# A minibinder for a Cystobacterineae response regulator

A tyrosine lies on a helix of the target, a DNA-binding response regulator from Cystobacterineae, with leucines and acidic residues around it. Like the surrounding site, it offers both a nonpolar surface and a polar group. This account compares a ranked series of variants of a 94-residue minibinder against that site. All structures and outcomes are computed rather than measured, so every statement about binding is a prediction.

Target sequence: MLPGTCVMMPSEPHPLRILLAEDDEEMRSLLTLTLVRAGFAVVALEDGYELADYVSLTRVCGGPLSPPDLILSDIQMPGRTGLEVLAQTQAAGLACPVILLSSFADEETREEARRLGVRAFLDKPVDLEVLRDTVREAAGAPGASLR

Starting binder sequence: SFMARKILYLTVLFLLLEAVEALDNLEKHIKTLEEQAEKAKDDPKMQKFLLDVLRKLKKAKTDEEILKILEEGIKEAKKLFKEFIEEHKRKKNQ

Backbone model:
């Protein structure tokens, strides 16, 4: 019997999958690196068209793709806005939490996100430690689900 | 059939993106990509791409080789999707 083996096999669990949508290439790369270093798998998308299409192709919607564990999306991007995709996830019954990023969102936008059930709303420029911790808490990252 | 082809291109791209993040599910990803190659029978460019990727993946012996094939495949899939979208826009403007 190897007492420590059953508890500590970090190479076996698949990382939680984050679907990231951010149209600014530098910010997208920065966020991807931050989340990958925090232990997440990241599927990085360039705009709201790709994000909306991905959601529509998940198994929840009858497609072949696995649903993500969390969606992290900018609000303002070409195609569907992050708010519209949040609404889309609700209409589709996709259970994963959605975190929205925005610069200078007004109170009306924040109220709409809350009404649609956003998990968290983060202002840009984002503190990367706050982002990492918020994503961990929302996605049930390693350690959180044990509680 | 524009929508059907768009769905095919996006599905392929997103499947490759998923595969690079979960190599220990490679057999499942290969099976799903094979299904897309069958759906691509009326799109010779996409089908040729998929069959080439599948051939390379089935021959690969290391995770390094698999990652390289998938990363190159993602770049090509994005190129093919961009070309498909631009072709549609050009025909619509004629």
């Amino acid at each position: 019997m190897l007492p420590g083996t059953c508890v500590m096999m970090p190479s076996e669990p698949h990382p939680l999958r984050i679907l990231l949508a951010e149209d600014d290439e530098e910010m997208r790369s920065l966020l991807t690196l931050t989340l990958v270093r925090a232990g997440f798998a990241v599927v990085a998308l360039e705009d709201g068209y790709e994000l909306a299409d991905y959601v529509s192709l998940t198994r929840v919607c009858g497609g072949p793709l696995s649903p993500p564990d969390l969606i992290l999306s900018d609000i303002q991007m070409p195609g569907r806005t992050g708010l519209e995709v949040l609404a889309q996830t609700q209409a589709a019954g996709l259970a994963c939490p959605v975190i929205l990023l925005s610069s200078f969102a007004d109170e009306e936008t924040r109220e709409e996100a809350r009404r649609l059930g956003v998990r968290a709303f983060l202002d840009k420029p984002v503190d990367l430690e706050v982002l990492r911790d918020t994503v961990r808490e929302a996605a049930g990252a390693p350690g959180a689900s044990l509680r | 059939s524009f929508m059907a082809r768009k769905i095919l291109y996006l599905t392929v791209l997103f499947l490759l993106l998923e595969a690079v993040e979960a190599l220990d599910n490679l057999e499942k990803h290969i099976k799903t990509l094979e299904e897309q190659a069958e759906k691509a029978k009326d799109d010779p460019k996409m089908q040729k791409f998929l069959l080439d990727v599948l051939r390379k993946l089935k021959k690969a012996k290391t995770d390094e080789e698999i990652l390289k094939i998938l990363e190159e495949g993602i770049k090509e899939a994005k190129k093919l999707f961009k070309e498909f979208i631009e072709e549609h826009k050009r025909k619509k403007n004629q």

The starting binder lays its first helix across the site. Its Phe14 and Glu18 meet that tyrosine, the target's Tyr54, while Lys78 reaches from the binder's fourth helix to the target's Glu46.

Design 1. The substitution is E21T, and the predicted verdict is strongly stabilizing for binding. In the binder's first helix, Glu21 touches only the target's Ala41, whereas threonine lies against Ala41, Val42 and Val43. A short, uncharged side chain probably suits this nonpolar strand better. Elsewhere, the binder's Ile7 and Leu10 gain contact with the target's Leu57, while its Glu18 loses a salt bridge to the target's Arg17. E21T is carried forward.

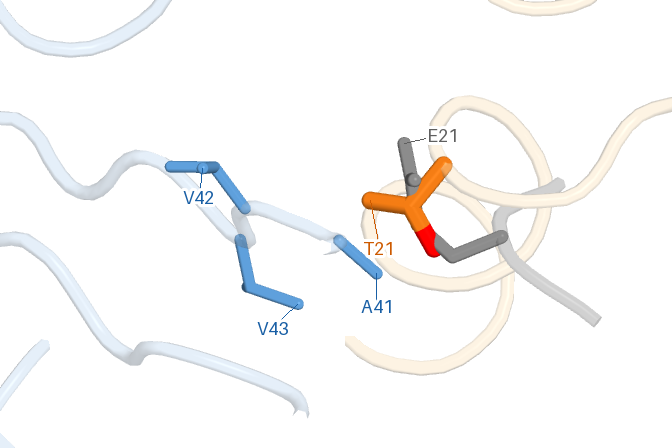
E21T is shown with the old side chain in gray, the new one in orange, and the target's Ala41, Val42 and Val43 in blue. Here and below, any dashes link polar atoms that lie close in one sampled model; the discussion ignores those that don't recur across predictions.

Design 2. With L10K and F14E together, modelled binding drops sharply against the best design so far. The binder's Leu10 normally rests on the target's Asp53 and Leu57, and its Phe14 sits among the target's Leu45, Glu50, Asp53, Tyr54, Leu57 and Leu65. The variant cannot be placed reliably on the target. A glutamate plausibly fares badly among leucines and acids, but the effects of the two substitutions cannot be separated. Neither is kept.

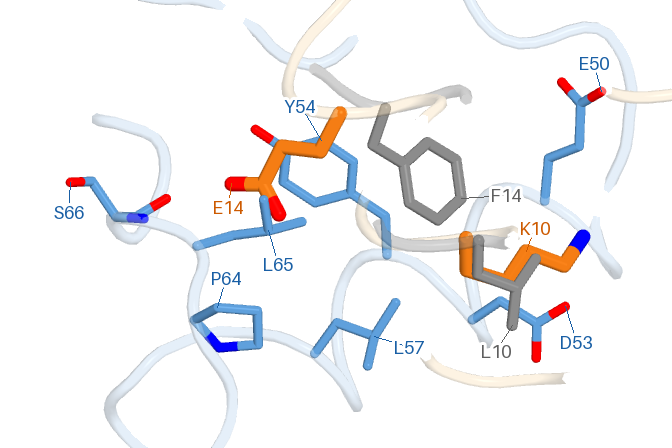
F14E and L10K are laid onto the earlier design's pose, near target residues including Glu50, Asp53, Tyr54, Leu57 and Leu65.

Design 3. The pairing of F14N and K78R is a predicted loser by a wide margin. Asparagine replaces the binder's broad ring with a small polar group, while arginine keeps the charge with which Lys78 pairs with the target's Glu46 and Glu50. No dependable binding position emerges. Loss of the ring is the likelier cause, though this design does not isolate it, and both substitutions are dropped.

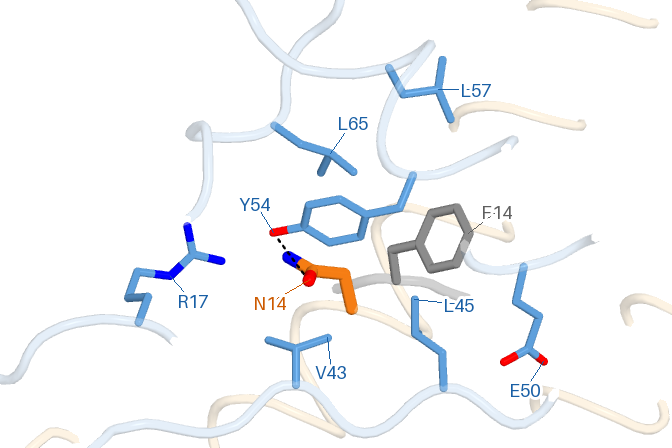
F14N is shown with target residues including Leu45, Glu50, Tyr54, Leu57 and Leu65.

Design 4. With L13Y, affinity for the target is expected to increase. The binder's Leu13, in the first helix, only grazes the target's Glu50. Tyrosine lies against that glutamate and hydrogen-bonds to it, so its greater reach and its hydroxyl probably explain the gain. The binder's Leu17 also picks up the target's Val43, as Thr21 lets go of Val42 and Val43. L13Y joins E21T in the best design so far.

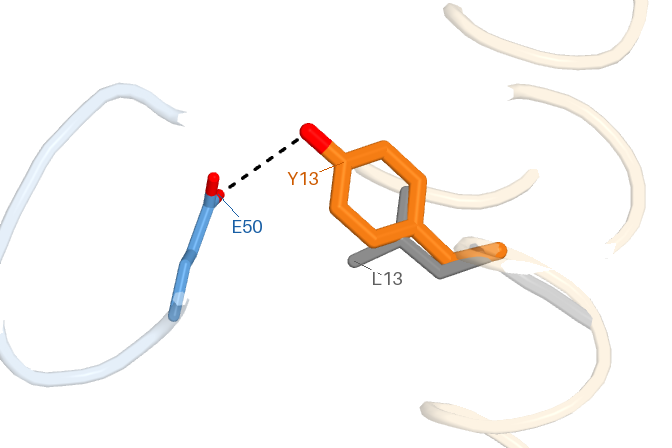
L13Y is shown beside the target's Glu50.

Design 5. I7V leaves the binder about equally good in the prediction. Both isoleucine and valine touch the target's Leu57 from this early position in the first helix, which suggests that the extra carbon adds little. Ile7 stays.

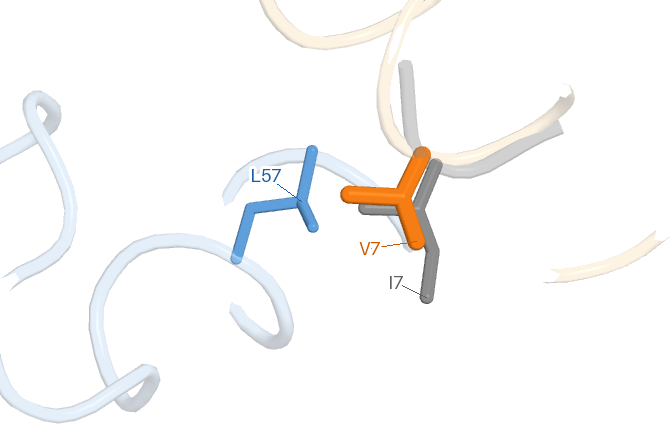
I7V is shown beside the target's Leu57.

Design 6. Computed binding after K78N is weaker. In the best design so far, the binder's Lys78 forms a salt bridge with the target's Glu46, but asparagine makes no lasting contact. It apparently lacks the length and charge to engage this acidic patch from the fourth helix. Lys78 is retained.

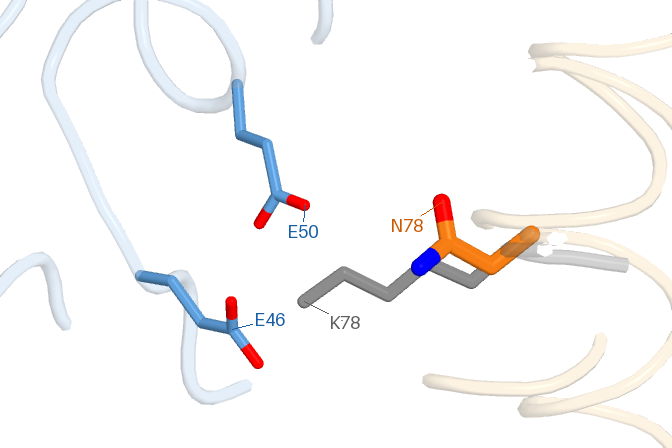
K78N is shown with the target's Glu46 and Glu50.

Design 7. The substitution is L15F, and the predicted verdict is roughly neutral. The binder's Leu15 rests against the target's Leu65, whereas phenylalanine finds no steady partner. The binder shifts, bringing its Ile7 onto the target's Pro64 and its Leu10 onto Leu57, which may offset the loss. Leu15 stays.

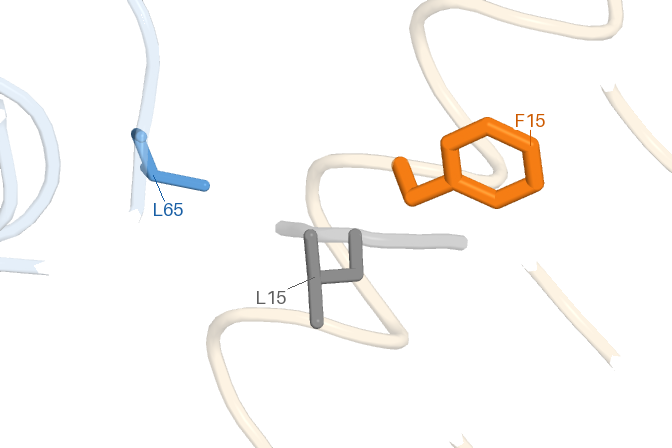
L15F is shown beside the target's Leu65.

Design 8. With F14L and E18Y, modelled binding falls steeply. Leucine at binder position 14 still reaches the target's Tyr54 and Leu65 but gives up Leu45, Glu50, Asp53 and Leu57. Tyrosine at position 18 leans on the target's Arg17 in place of the hydrogen bond to Tyr54, and the binder moves. Leucine may be too small to replace the ring, although either substitution could contribute. Neither is kept.

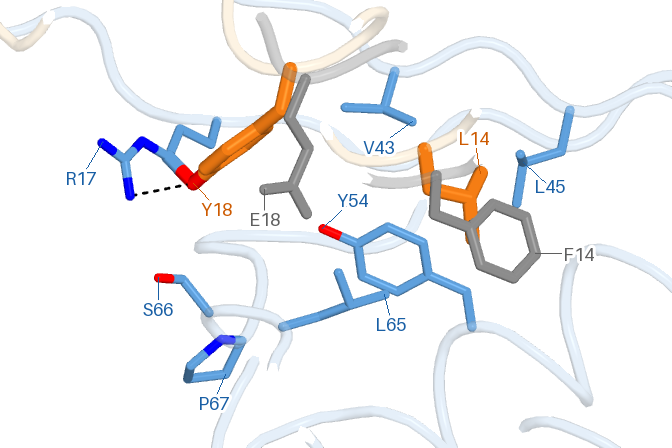
F14L and E18Y are shown with target residues including Arg17, Leu45, Tyr54 and Leu65.

Design 9. F14A is a heavy loser for predicted binding. Cutting the binder's Phe14 back to a methyl group removes the ring that spans the target's Leu45, Tyr54, Leu57 and Leu65, and the binder no longer has a reliable placement. This substitution isolates position 14, and it supports the inference that losing the ring also hurts designs 2, 3 and 8. Phe14 stays.

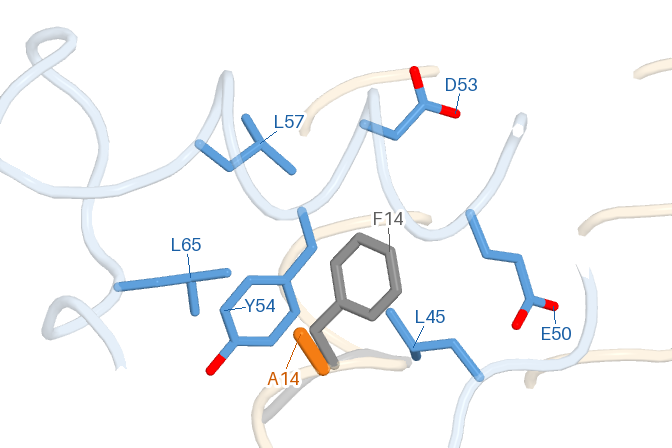
F14A is laid onto the earlier design's pose, with the target's Leu45, Glu50, Asp53, Tyr54, Leu57 and Leu65.

Design 10. With L17R, affinity is expected to stay about the same. The binder's Leu17 lies on the target's Val43. Arginine trades that contact for a salt bridge with the target's Glu46 and a hydrogen bond to the backbone of Ala44, but comes close to the like charge of Arg28. The binder shifts, and the gains and costs seem to cancel. Leu17 is retained.

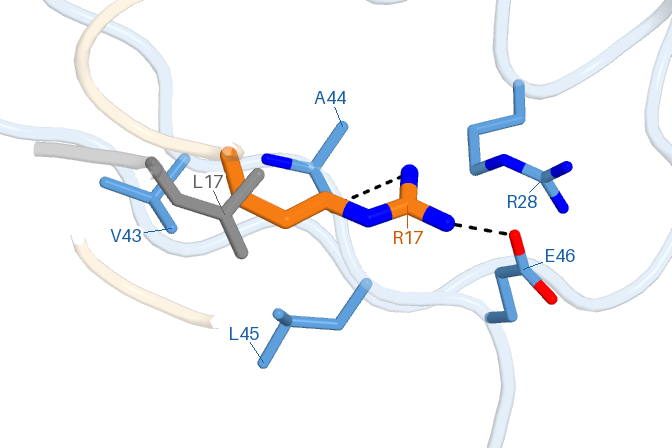
L17R is shown with the target's Arg28, Val43, Ala44, Leu45 and Glu46.

Design 11. L17V leaves a much weaker binder in the prediction. Valine still touches the target's Val43, and the only contact lost is between the binder's Ile7 and the target's Leu57, which hardly explains so large a fall. Valine is shorter and less suited to a helix than leucine or arginine, and either property may matter. It is not kept.

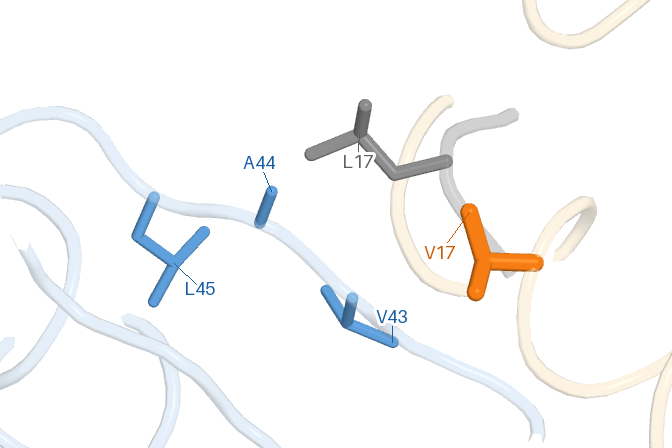
L17V is shown with the target's Val43, Ala44 and Leu45.

Design 12. Computed binding after T21L is far weaker. In the best design so far, the binder's Thr21 touches the target's Ala41, and leucine extends this to Val42 and Val43, so the contacts do not account for the result. The larger side chain may fit awkwardly against the strand. Thr21 stays.

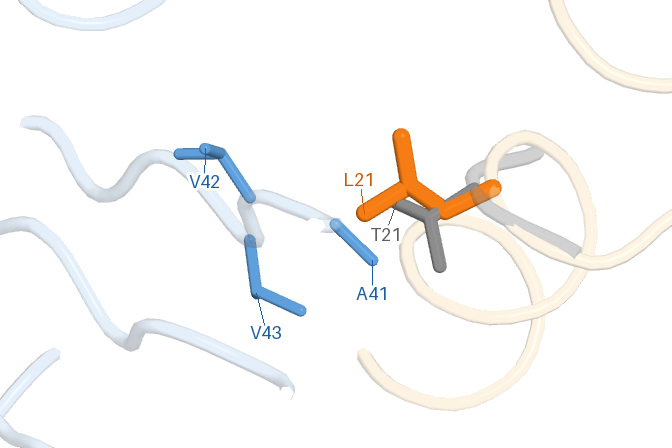
T21L is shown with the target's Ala41, Val42 and Val43.

Design 13. The substitution is A22D, and the predicted verdict is about neutral. Ala22, in a binder loop, has no stable contact with the target, and aspartate only brushes the target's His14. In this pose the position seems too peripheral to matter, and the best design so far is unchanged.

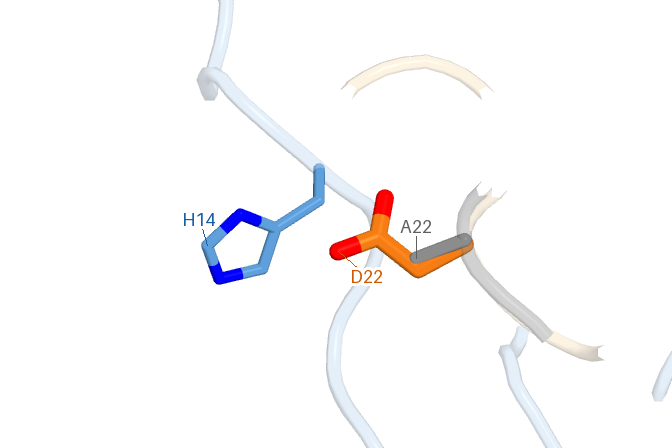
A22D is shown beside the target's His14.

Design 14. With E18A and A22D together, modelled binding rises. Alanine gives up the hydrogen bond from the binder's Glu18 to the target's Tyr54 and only skims Arg17 and Val43. The binder resettles, with its previously free position 22 against the target's Ala41. Its Thr21 now touches the target's Val36 and hydrogen-bonds to the backbone of Val42, and its Leu10 regains Leu57. Because A22D alone is neutral, trimming Glu18 probably permits the new fit, though it may need the aspartate as a partner. Both substitutions are carried forward.

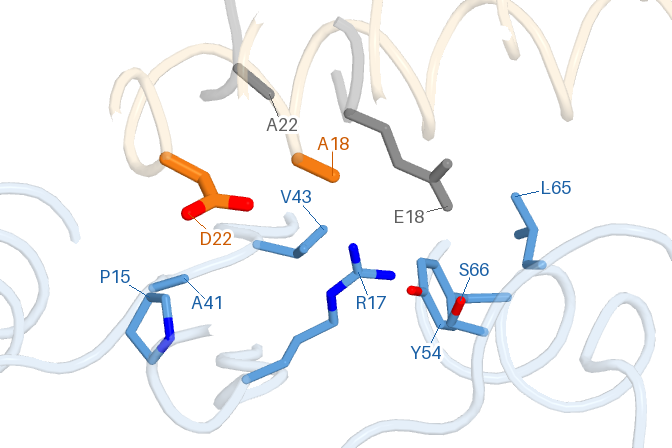
E18A and A22D are shown with target residues including Arg17, Ala41, Val43 and Tyr54.

Design 15. The combination of L10W and K28N is a predicted loser by a large margin. Tryptophan keeps the contacts of the binder's Leu10 with the target's Asp53 and Leu57, adding a hydrogen bond to Asp53 and contact with Glu50. Position 28, in the binder's second helix, has no steady target partner before or after. These contacts leave the loss unexplained. Crowding by tryptophan and a less stable second helix are both possible, and neither substitution is kept.

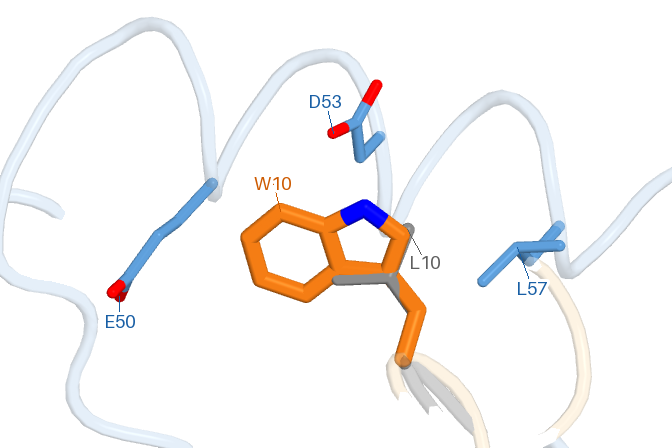
L10W is shown with the target's Glu50, Asp53 and Leu57.

Design 16. With T21E, affinity is expected to decrease. Restoring glutamate removes threonine's contact with the target's Val36 and its hydrogen bond to the Val42 backbone. The glutamate lies against the target's Thr32 and Val42 instead, the pose changes, and the binder's Leu17 leaves the target's Val43. As in designs 1 and 12, the compact threonine appears to fit better, and it stays.

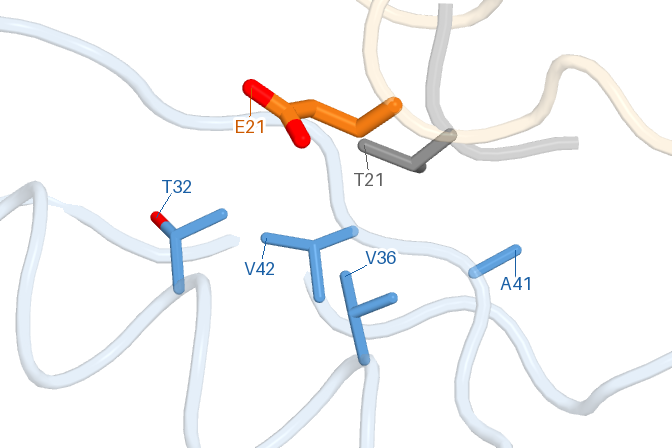
T21E is shown with the target's Thr32, Val36, Ala41 and Val42.

The best design overall is design 14, which carries L13Y, E18A, E21T and A22D. Its interface is modelled with confidence, and it is predicted to bind far better than the start.

Final binder sequence: SFMARKILYLTVYFLLLAAVTDLDNLEKHIKTLEEQAEKAKDDPKMQKFLLDVLRKLKKAKTDEEILKILEEGIKEAKKLFKEFIEEHKRKKNQ

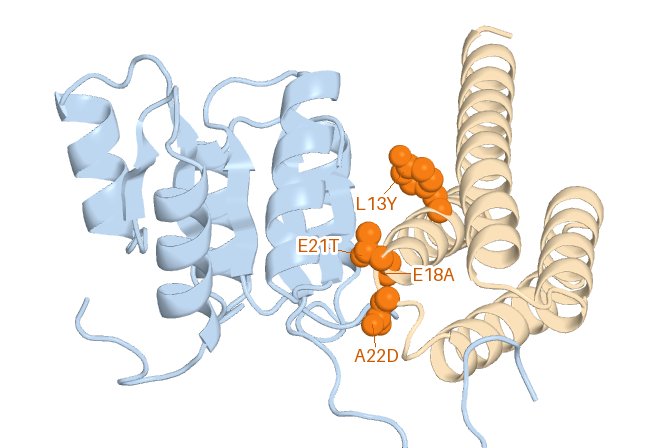
The whole final complex is shown with the target in pale blue, the binder in pale orange, and the side chains that differ from the start as orange spheres.

Against this target, the predictions favor a helix anchored by phenylalanine at binder position 14, set among the target's Tyr54 and nearby leucines. The binder's Ile7, Leu10, Thr11 and Leu15 surround it, covering the target's Leu57, Pro64 and Leu65. The target's acidic Glu46 and Glu50 are well served by a long, positive side chain at binder position 78 and a tyrosine at 13. Along the target's strand, the predictions favor leucine or arginine at binder position 17, threonine at 21, and alanine at 18 together with aspartate at 22. They disfavor shrinking Phe14, valine at 17, leucine or glutamate at 21, asparagine at 78, and the pairing of tryptophan at 10 with asparagine at 28.